Client: Which surface of the target does this minibinder cover?

Consultant: It lies across a patch of helices, strands and loops on the N-acetyltransferase GCN5 from Paeniclostridium sordellii, where aromatic side chains mix with polar and charged ones. All structures and binding effects here are computed predictions, not measurements.

Client: The target sequence is: MESLFSCFDKFNAGNYIIRHINENDYEDIYSIYGDAEVMKYDIGNLLKSLDEAKNSIETIHRGILNKWFIRWAIIDKYTYEFIGTIAFHHFEFDKHKVQIGYNLKKSYWRRGIMSDVLKLTIDYLQSNSLLETIEASIDDENVASVKLVEKLGFKLSNRENNKLIFTKKLI

The 64-residue starting binder, our first reference, is: MFTKAEKEIIKKDPFAVNIFYELRKKFDKIKSPEEFREVLKLFEEFFSEEELDELEAELSEERR

A model of the two together, with the target as the first chain:
Amino acid sequence: MESLFSCFDKFNAGNYIIRHINENDYEDIYSIYGDAEVMKYDIGNLLKSLDEAKNSIETIHRGILNKWFIRWAIIDKYTYEFIGTIAFHHFEFDKHKVQIGYNLKKSYWRRGIMSDVLKLTIDYLQSNSLLETIEASIDDENVASVKLVEKLGFKLSNRENNKLIFTKKLI
Amino acid sequence: MFTKAEKEIIKKDPFAVNIFYELRKKFDKIKSPEEFREVLKLFEEFFSEEELDELEAELSEERR
């Protein structure tokens, strides 16, 4: 599981490239995390400026260096557009478990993109790490995200307040 | 729940939520109050001295 922090510079996920976020991505980070519709279920974490996006990239880099959490860019392979992020956090190294998070720019919604990206990223993780369990914590009103993880083989395992905890065993 | 200081930092940098998760995991394992600042030193590159002082005060108070 710790190999996730050191093993790759980028990889292909079908029509998308998954890569590390760098300092030049701050405008795209802001376009995602500064958008109240994208952040509807995480509204307390809305960015208010480009400077806050730059600071958030520094936090992302430090999180990776300390092996605390990961956030990667999702890039369209043919246009090179930054379209979203995929994240891994709440690592439990002794249990080989991690939670995932994900976002797309609004203009990329409802095209099956996140389903394709997550499927191929999970396949990559199964092949390149000792992960046993992936969890997703999803607002119970976020029907689209619930349907997405169910399609990917996650099963409801718990409920904490307004969050549904979905779990996928990788065995 | 996040403290007032934690919430103010998260407003400026939403990815700090993940740092506070790691910080609180380490706080759950300490045995004495003098260890709080030692744990916070592991995170000093992420926060200002004022933020560290506020976090120490609030998190040690929660523990009591």

The first round mutates binder Tyr21 to Arg and Glu22 to Asp. What happens?

Consultant: The pair is predicted to diminish binding. In the reference, these helix 2 residues rest against target His90 and Trp68, respectively. The variant has no reliable placement, so its contacts are unknown.

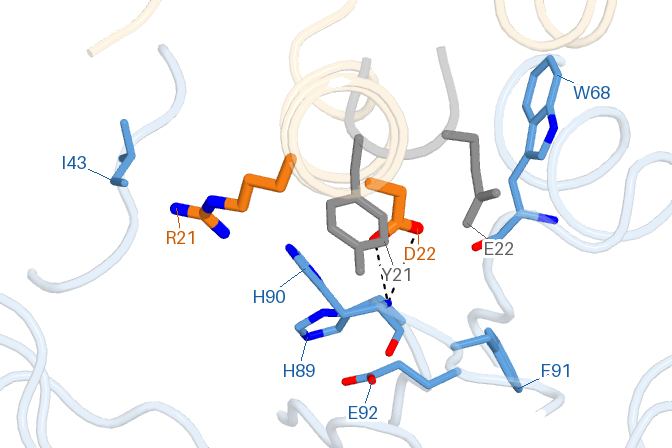
Tyr21 to Arg and Glu22 to Asp near target Trp68 and His90, with old side chains gray, new ones orange and target residues blue. These views use one predicted model apiece and draw its polar contacts as dashes; the text counts only contacts that most of the models share.

Client: What about Phe15 to Tyr, Val17 to Leu and Tyr21 to Val?

Consultant: These helix 2 mutations are also predicted to diminish binding. Phe15 sits among target Tyr33, Ser56, Ile60 and Arg71, Tyr21 meets target His90, and Val17 has no lasting contact. The variant's position is uncertain, and no single mutation can be blamed.

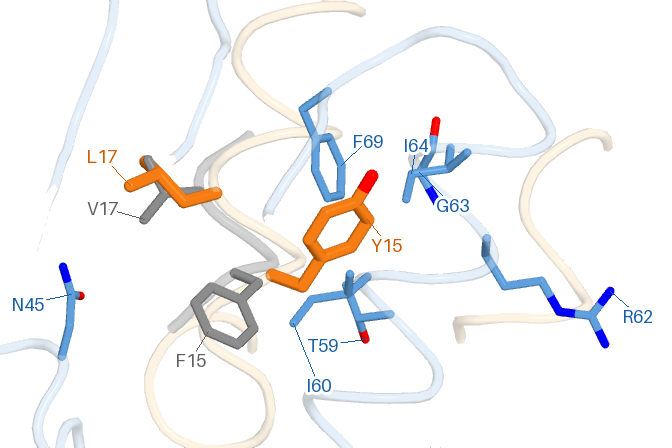
Phe15 to Tyr and Val17 to Leu, overlaid on the reference pose near target Thr59, Ile60 and Phe69.

Client: And Lys25 to Arg with Glu45 to Met?

Consultant: Predicted binding diminishes. Lys25 in helix 2 hydrogen-bonds to the backbone of target Phe91, while Glu45 in helix 3 forms a salt bridge with target Arg62. Methionine cannot supply that charge, but without a dependable model this explanation is tentative.

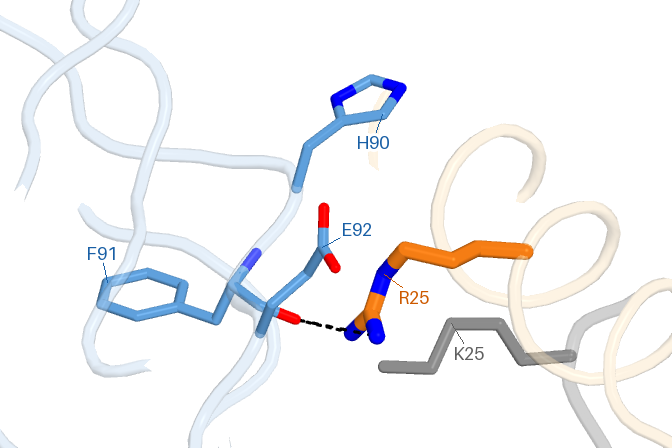
Lys25 to Arg beside target His90, Phe91 and Glu92.

Client: How do Lys12 to Val, Ile19 to Leu and Phe43 to Leu fare?

Consultant: Together they are predicted to diminish binding. Lys12 in helix 1 grazes target Leu47 and Glu52, Ile19 in helix 2 contacts target Thr59, Trp68 and Phe69, and Phe43 in helix 3 leans on that same tryptophan. The new contacts are unresolved, leaving the cause open.

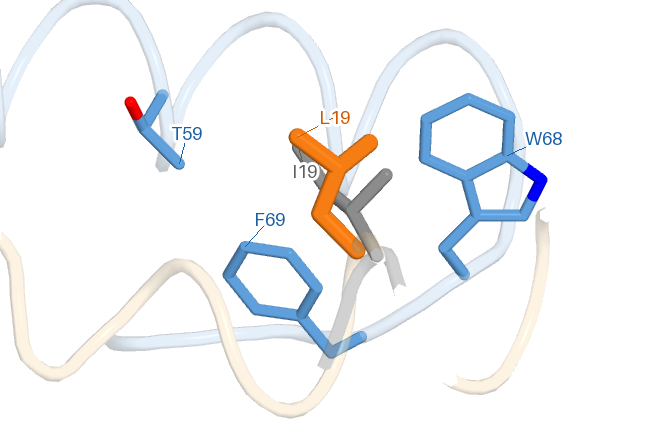
Ile19 to Leu beside target Thr59, Trp68 and Phe69.

Client: What does Glu22 to Asp do alone?

Consultant: It is predicted to diminish binding. Aspartate keeps the charge but is one methylene shorter, so it may fall short of target Trp68, where Glu22 rests. That is an inference, as the variant cannot be placed reliably.

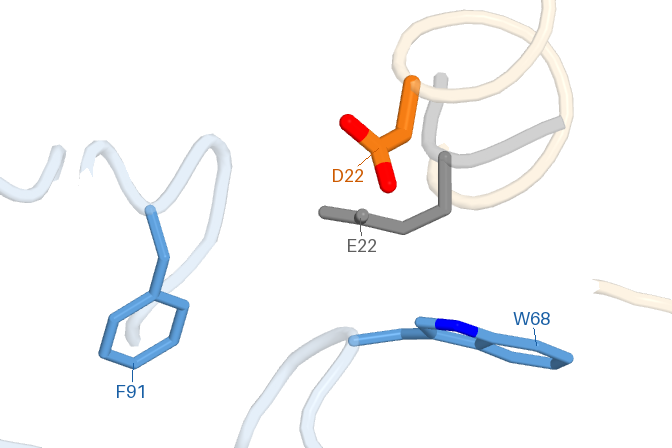
Glu22 to Asp near target Trp68 and Phe91.

Client: Next come Phe15 to Asp and Phe46 to Asp.

Consultant: They are predicted to boost binding, and both enter the reference. Where Phe15 only packed, Asp15 hydrogen-bonds to target Tyr33 and Ser56, forms a salt bridge with Arg71 and touches Ile60 and Phe69. In helix 3, Phe46 lay against target Arg62 and Trp68, whereas Asp46 keeps the arginine contact and adds a salt bridge. Pairing acids with arginines plausibly helps, though neither mutation is isolated.

Elsewhere, binder Ile10 gains target Ile43, and binder Pro14 gains target Tyr33 and Met39. Binder Asp13 loses its hydrogen bond to target Ser56, and Ile19 parts from target Phe69.

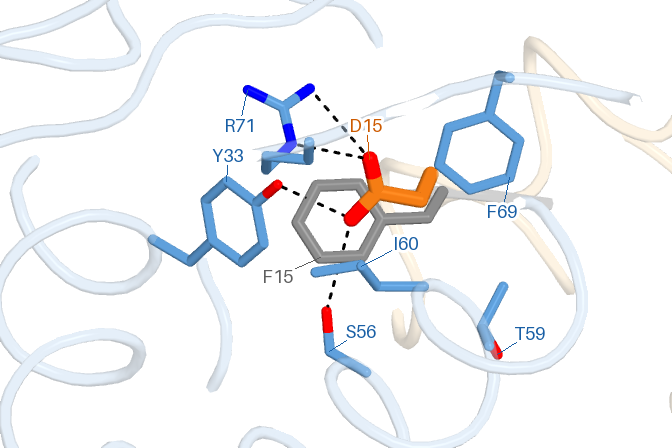
Phe15 to Asp among target Tyr33, Ser56, Ile60, Phe69 and Arg71.

Client: What about Ile19 to Trp and Leu42 to Trp?

Consultant: This round is predicted to diminish binding sharply. Ile19 touches target Thr59 and Trp68, and Leu42 in helix 3 skims that tryptophan. Two bulky rings may crowd the area, although no trustworthy pose confirms it.

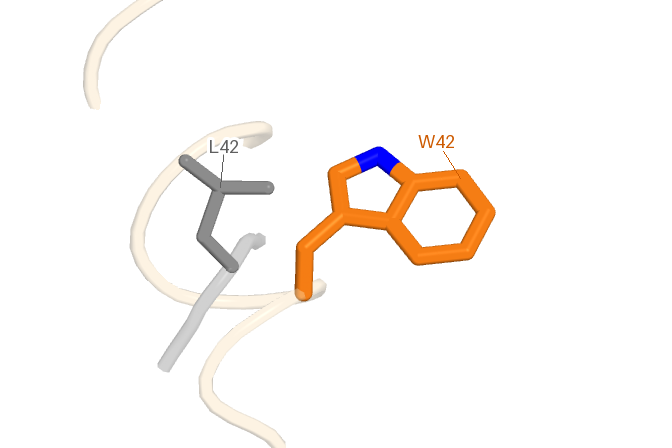
Leu42 to Trp overlaid on the reference pose, with no target residue close enough to draw.

Client: And Asn18 to Tyr?

Consultant: That mutation is predicted to boost binding and is carried forward. Asn18 in helix 2 contacts target Phe69 and His89. Tyrosine keeps both and reaches His90, probably because its broad ring covers more of this aromatic patch. The gain comes despite losing binder Asp15's hydrogen bond to target Ser56 and binder Ile19's contact with target Thr59.

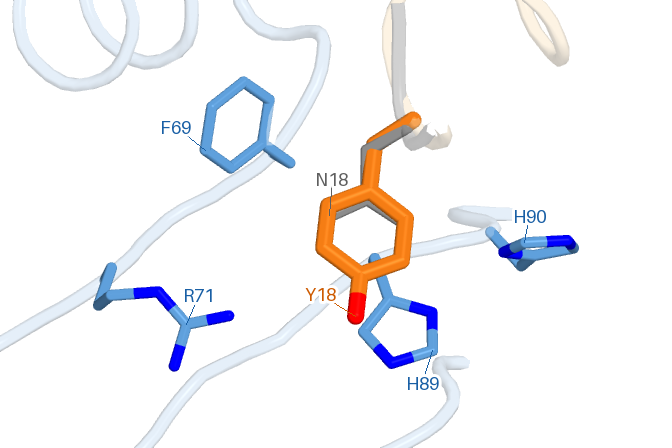
Asn18 to Tyr beside target Phe69, Arg71, His89 and His90.

Client: How about Lys11 to Ala, Ile19 to Leu and Lys26 to Arg?

Consultant: Predicted binding gets a boost, so all three join the reference. Ile19 was touching only target Trp68, while Leu19 also reaches Thr59 and Phe69, perhaps because it branches farther from the backbone. Ala11 in helix 1 keeps lysine's contact with target Asn45, Arg26 in helix 2 newly brushes target Trp68, and Asp15 regains its bond to target Ser56. Leu19 also appeared in an earlier losing combination, so its own contribution is unsettled.

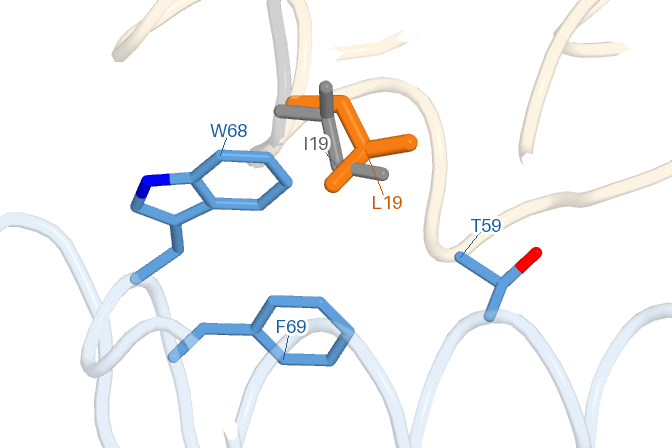
Ile19 to Leu against target Thr59, Trp68 and Phe69.

Client: What follows from Phe2 to Leu and Pro14 to Ile?

Consultant: They are predicted to diminish binding greatly. Phe2, in a loop, rests on target Ile43, a contact leucine drops. In helix 2, Ile14 keeps target Tyr33 but trades Met39 and Leu47 for Asp42. Despite some new contacts nearby, binder Asp13 and Asp15 lose hydrogen bonds to target Thr59 and Ser56, respectively. Proline's rigidity may have held those neighbours in position.

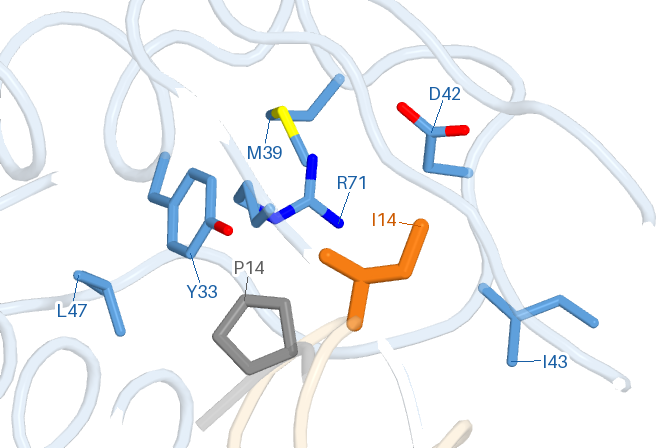
Pro14 to Ile near target Tyr33, Met39, Asp42 and Leu47.

Client: And Ile10 to Leu with Asp15 to Gln?

Consultant: This pair is predicted to boost binding and gives the new reference. Leu10 in helix 1 touches target Ile43, as isoleucine did. Gln15 gives up aspartate's salt bridge and hydrogen bonds, instead hydrogen-bonding to target Arg71 and nestling against it, Ser56, Thr59, Ile60 and Phe69. A longer polar side chain may suit this partly greasy site, though the credit cannot be divided.

Binder Tyr18 and Lys25 also gain hydrogen bonds to target Arg71 and the Phe91 backbone, respectively. Binder Pro14 loses target Met39, and binder Glu45 loses a backbone hydrogen bond with target Arg62.

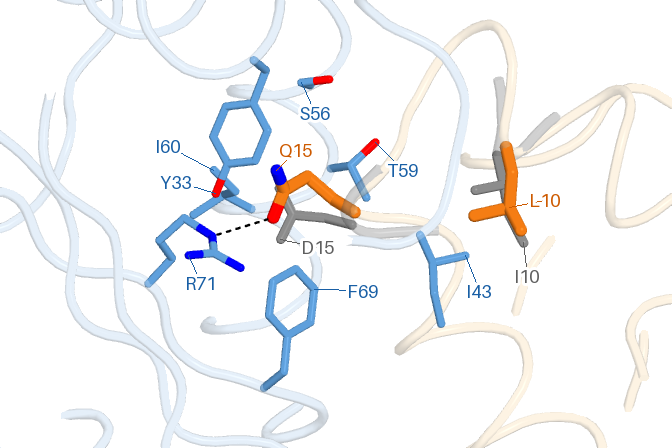
Ile10 to Leu and Asp15 to Gln with target Ile43, Ser56, Thr59, Ile60, Phe69 and Arg71.

Client: What about Lys12 to Arg and Glu45 to Pro?

Consultant: Modelled binding diminishes steeply. Arg12 loses lysine's faint contacts with target Leu47 and Glu52. Pro45 still touches target Arg62, which gains a salt bridge to binder Glu44 but loses packing with binder Asp46. These small shifts hardly explain so large a drop.

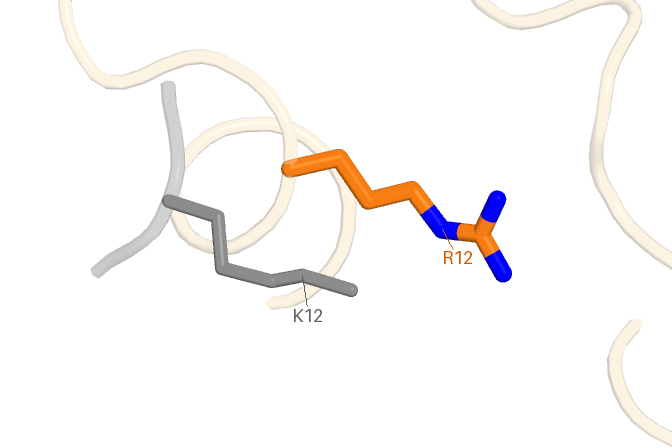
Lys12 to Arg, with the old binder overlaid on the new pose and no target residue close enough to draw.

Client: And Phe2 to Tyr, Ala11 to Lys and Glu45 to Pro?

Consultant: They too are predicted to diminish binding greatly. Tyr2 only grazes target Ile43, Lys11 loses target Asn45, and Pro45 stays against target Arg62. The binder shifts, with Gln15 leaving target Thr59 and Ile60 for Tyr33, and Pro14 leaving target Tyr33 for Asn45 and Glu52.

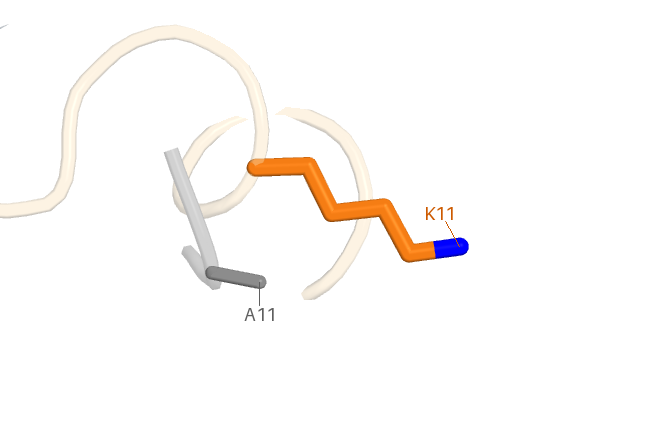
Ala11 to Lys, with the old binder overlaid on the new pose and no target residue within drawing range.

Client: What does Glu45 to Pro do by itself?

Consultant: Even alone, it is predicted to diminish binding sharply. Glu45 lies against target Arg62, while this variant has no convincing placement. Proline lacks the backbone hydrogen used in helical bonding, so distortion of helix 3 could contribute in all three rounds containing it.

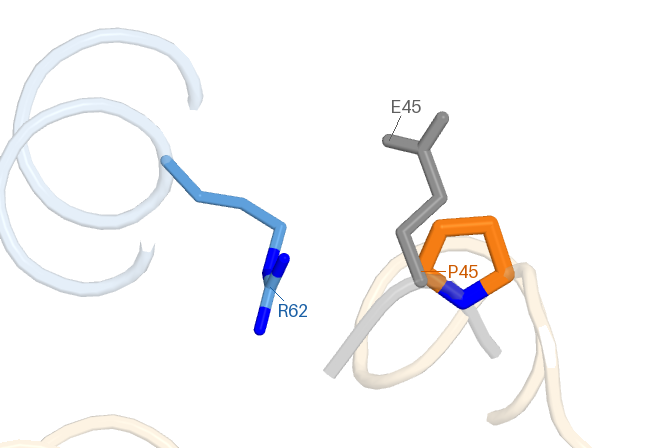
Glu45 to Pro beside target Arg62.

Client: How about Phe2 to Asp, Glu22 to Val and Asp46 to Gly?

Consultant: Expected binding diminishes greatly. The original residues contact target Ile43, Trp68 and Arg62, respectively, and the new arrangement is uncertain. Glycine cannot keep the salt bridge and may loosen the helix, but any of the three could matter.

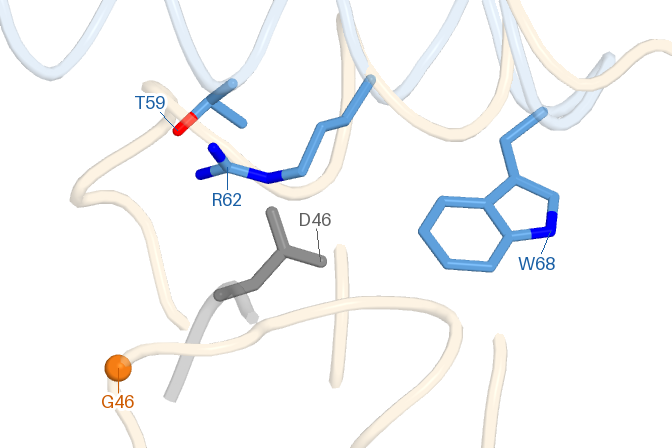
Asp46 to Gly overlaid on the reference pose near target Thr59, Arg62 and Trp68.

Client: And Ala57 to Lys?

Consultant: Predicted binding is essentially unchanged, and the reference keeps alanine. Neither side chain makes lasting contact with the target from this helix 4 position.

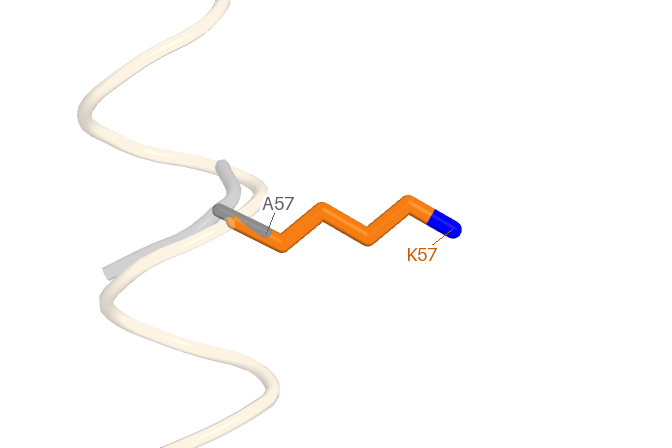
Ala57 to Lys, with no target residue near enough to draw.

Client: What about Glu22 to Asn, Leu42 to Tyr and Asp46 to Gln?

Consultant: The combination is predicted to diminish binding severely. Glu22 and, faintly, Leu42 touch target Trp68, while Asp46 pairs with target Arg62. Neutralizing that salt bridge or disturbing the tryptophan's surroundings may be responsible, but the complex is too uncertain to tell.

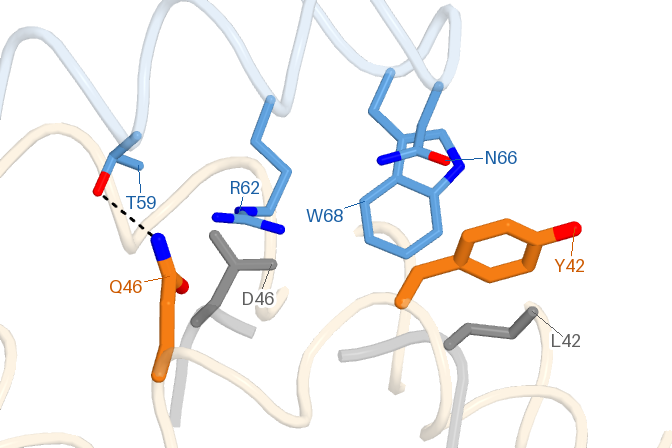
Leu42 to Tyr and Asp46 to Gln near target Thr59, Arg62, Asn66 and Trp68.

Client: Which design is best overall?

Consultant: The one carrying Ile10 to Leu, Lys11 to Ala, Phe15 to Gln, Asn18 to Tyr, Ile19 to Leu, Lys26 to Arg and Phe46 to Asp. It is predicted to bind far better than the start, with a confidently modelled interface. Its sequence is: MFTKAEKEILAKDPQAVYLFYELRKRFDKIKSPEEFREVLKLFEEDFSEEELDELEAELSEERR

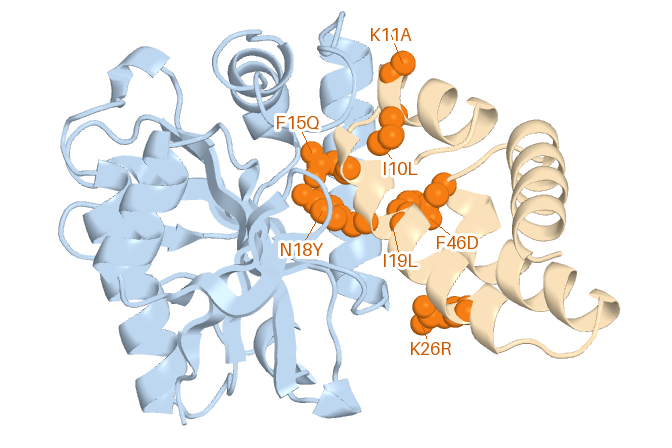
The final complex, with the target pale blue, the binder pale orange and side chains that differ from the start as orange spheres.

Client: So what does this target want from a binder?

Consultant: The predictions favor an interface centred on helix 2. That means a polar residue at 15, such as glutamine, bonding to target Arg71, tyrosine at 18 across target Phe69, His89 and His90, and a medium-sized hydrophobic residue at 19 against target Thr59, Trp68 and Phe69. They also favor glutamate at 22 beside target Trp68 and an acid at 46 facing target Arg62. Binder Phe2, Asp13, Pro14, Tyr21, Lys25 and Phe43 supply supporting contacts.

The clearest things to avoid are proline at 45 and shortening Glu22 to Asp. Tryptophans at 19 and 42, replacing Phe2 or Pro14, and removing the acid at 46 also look unfavorable, though that evidence comes only from combined mutations.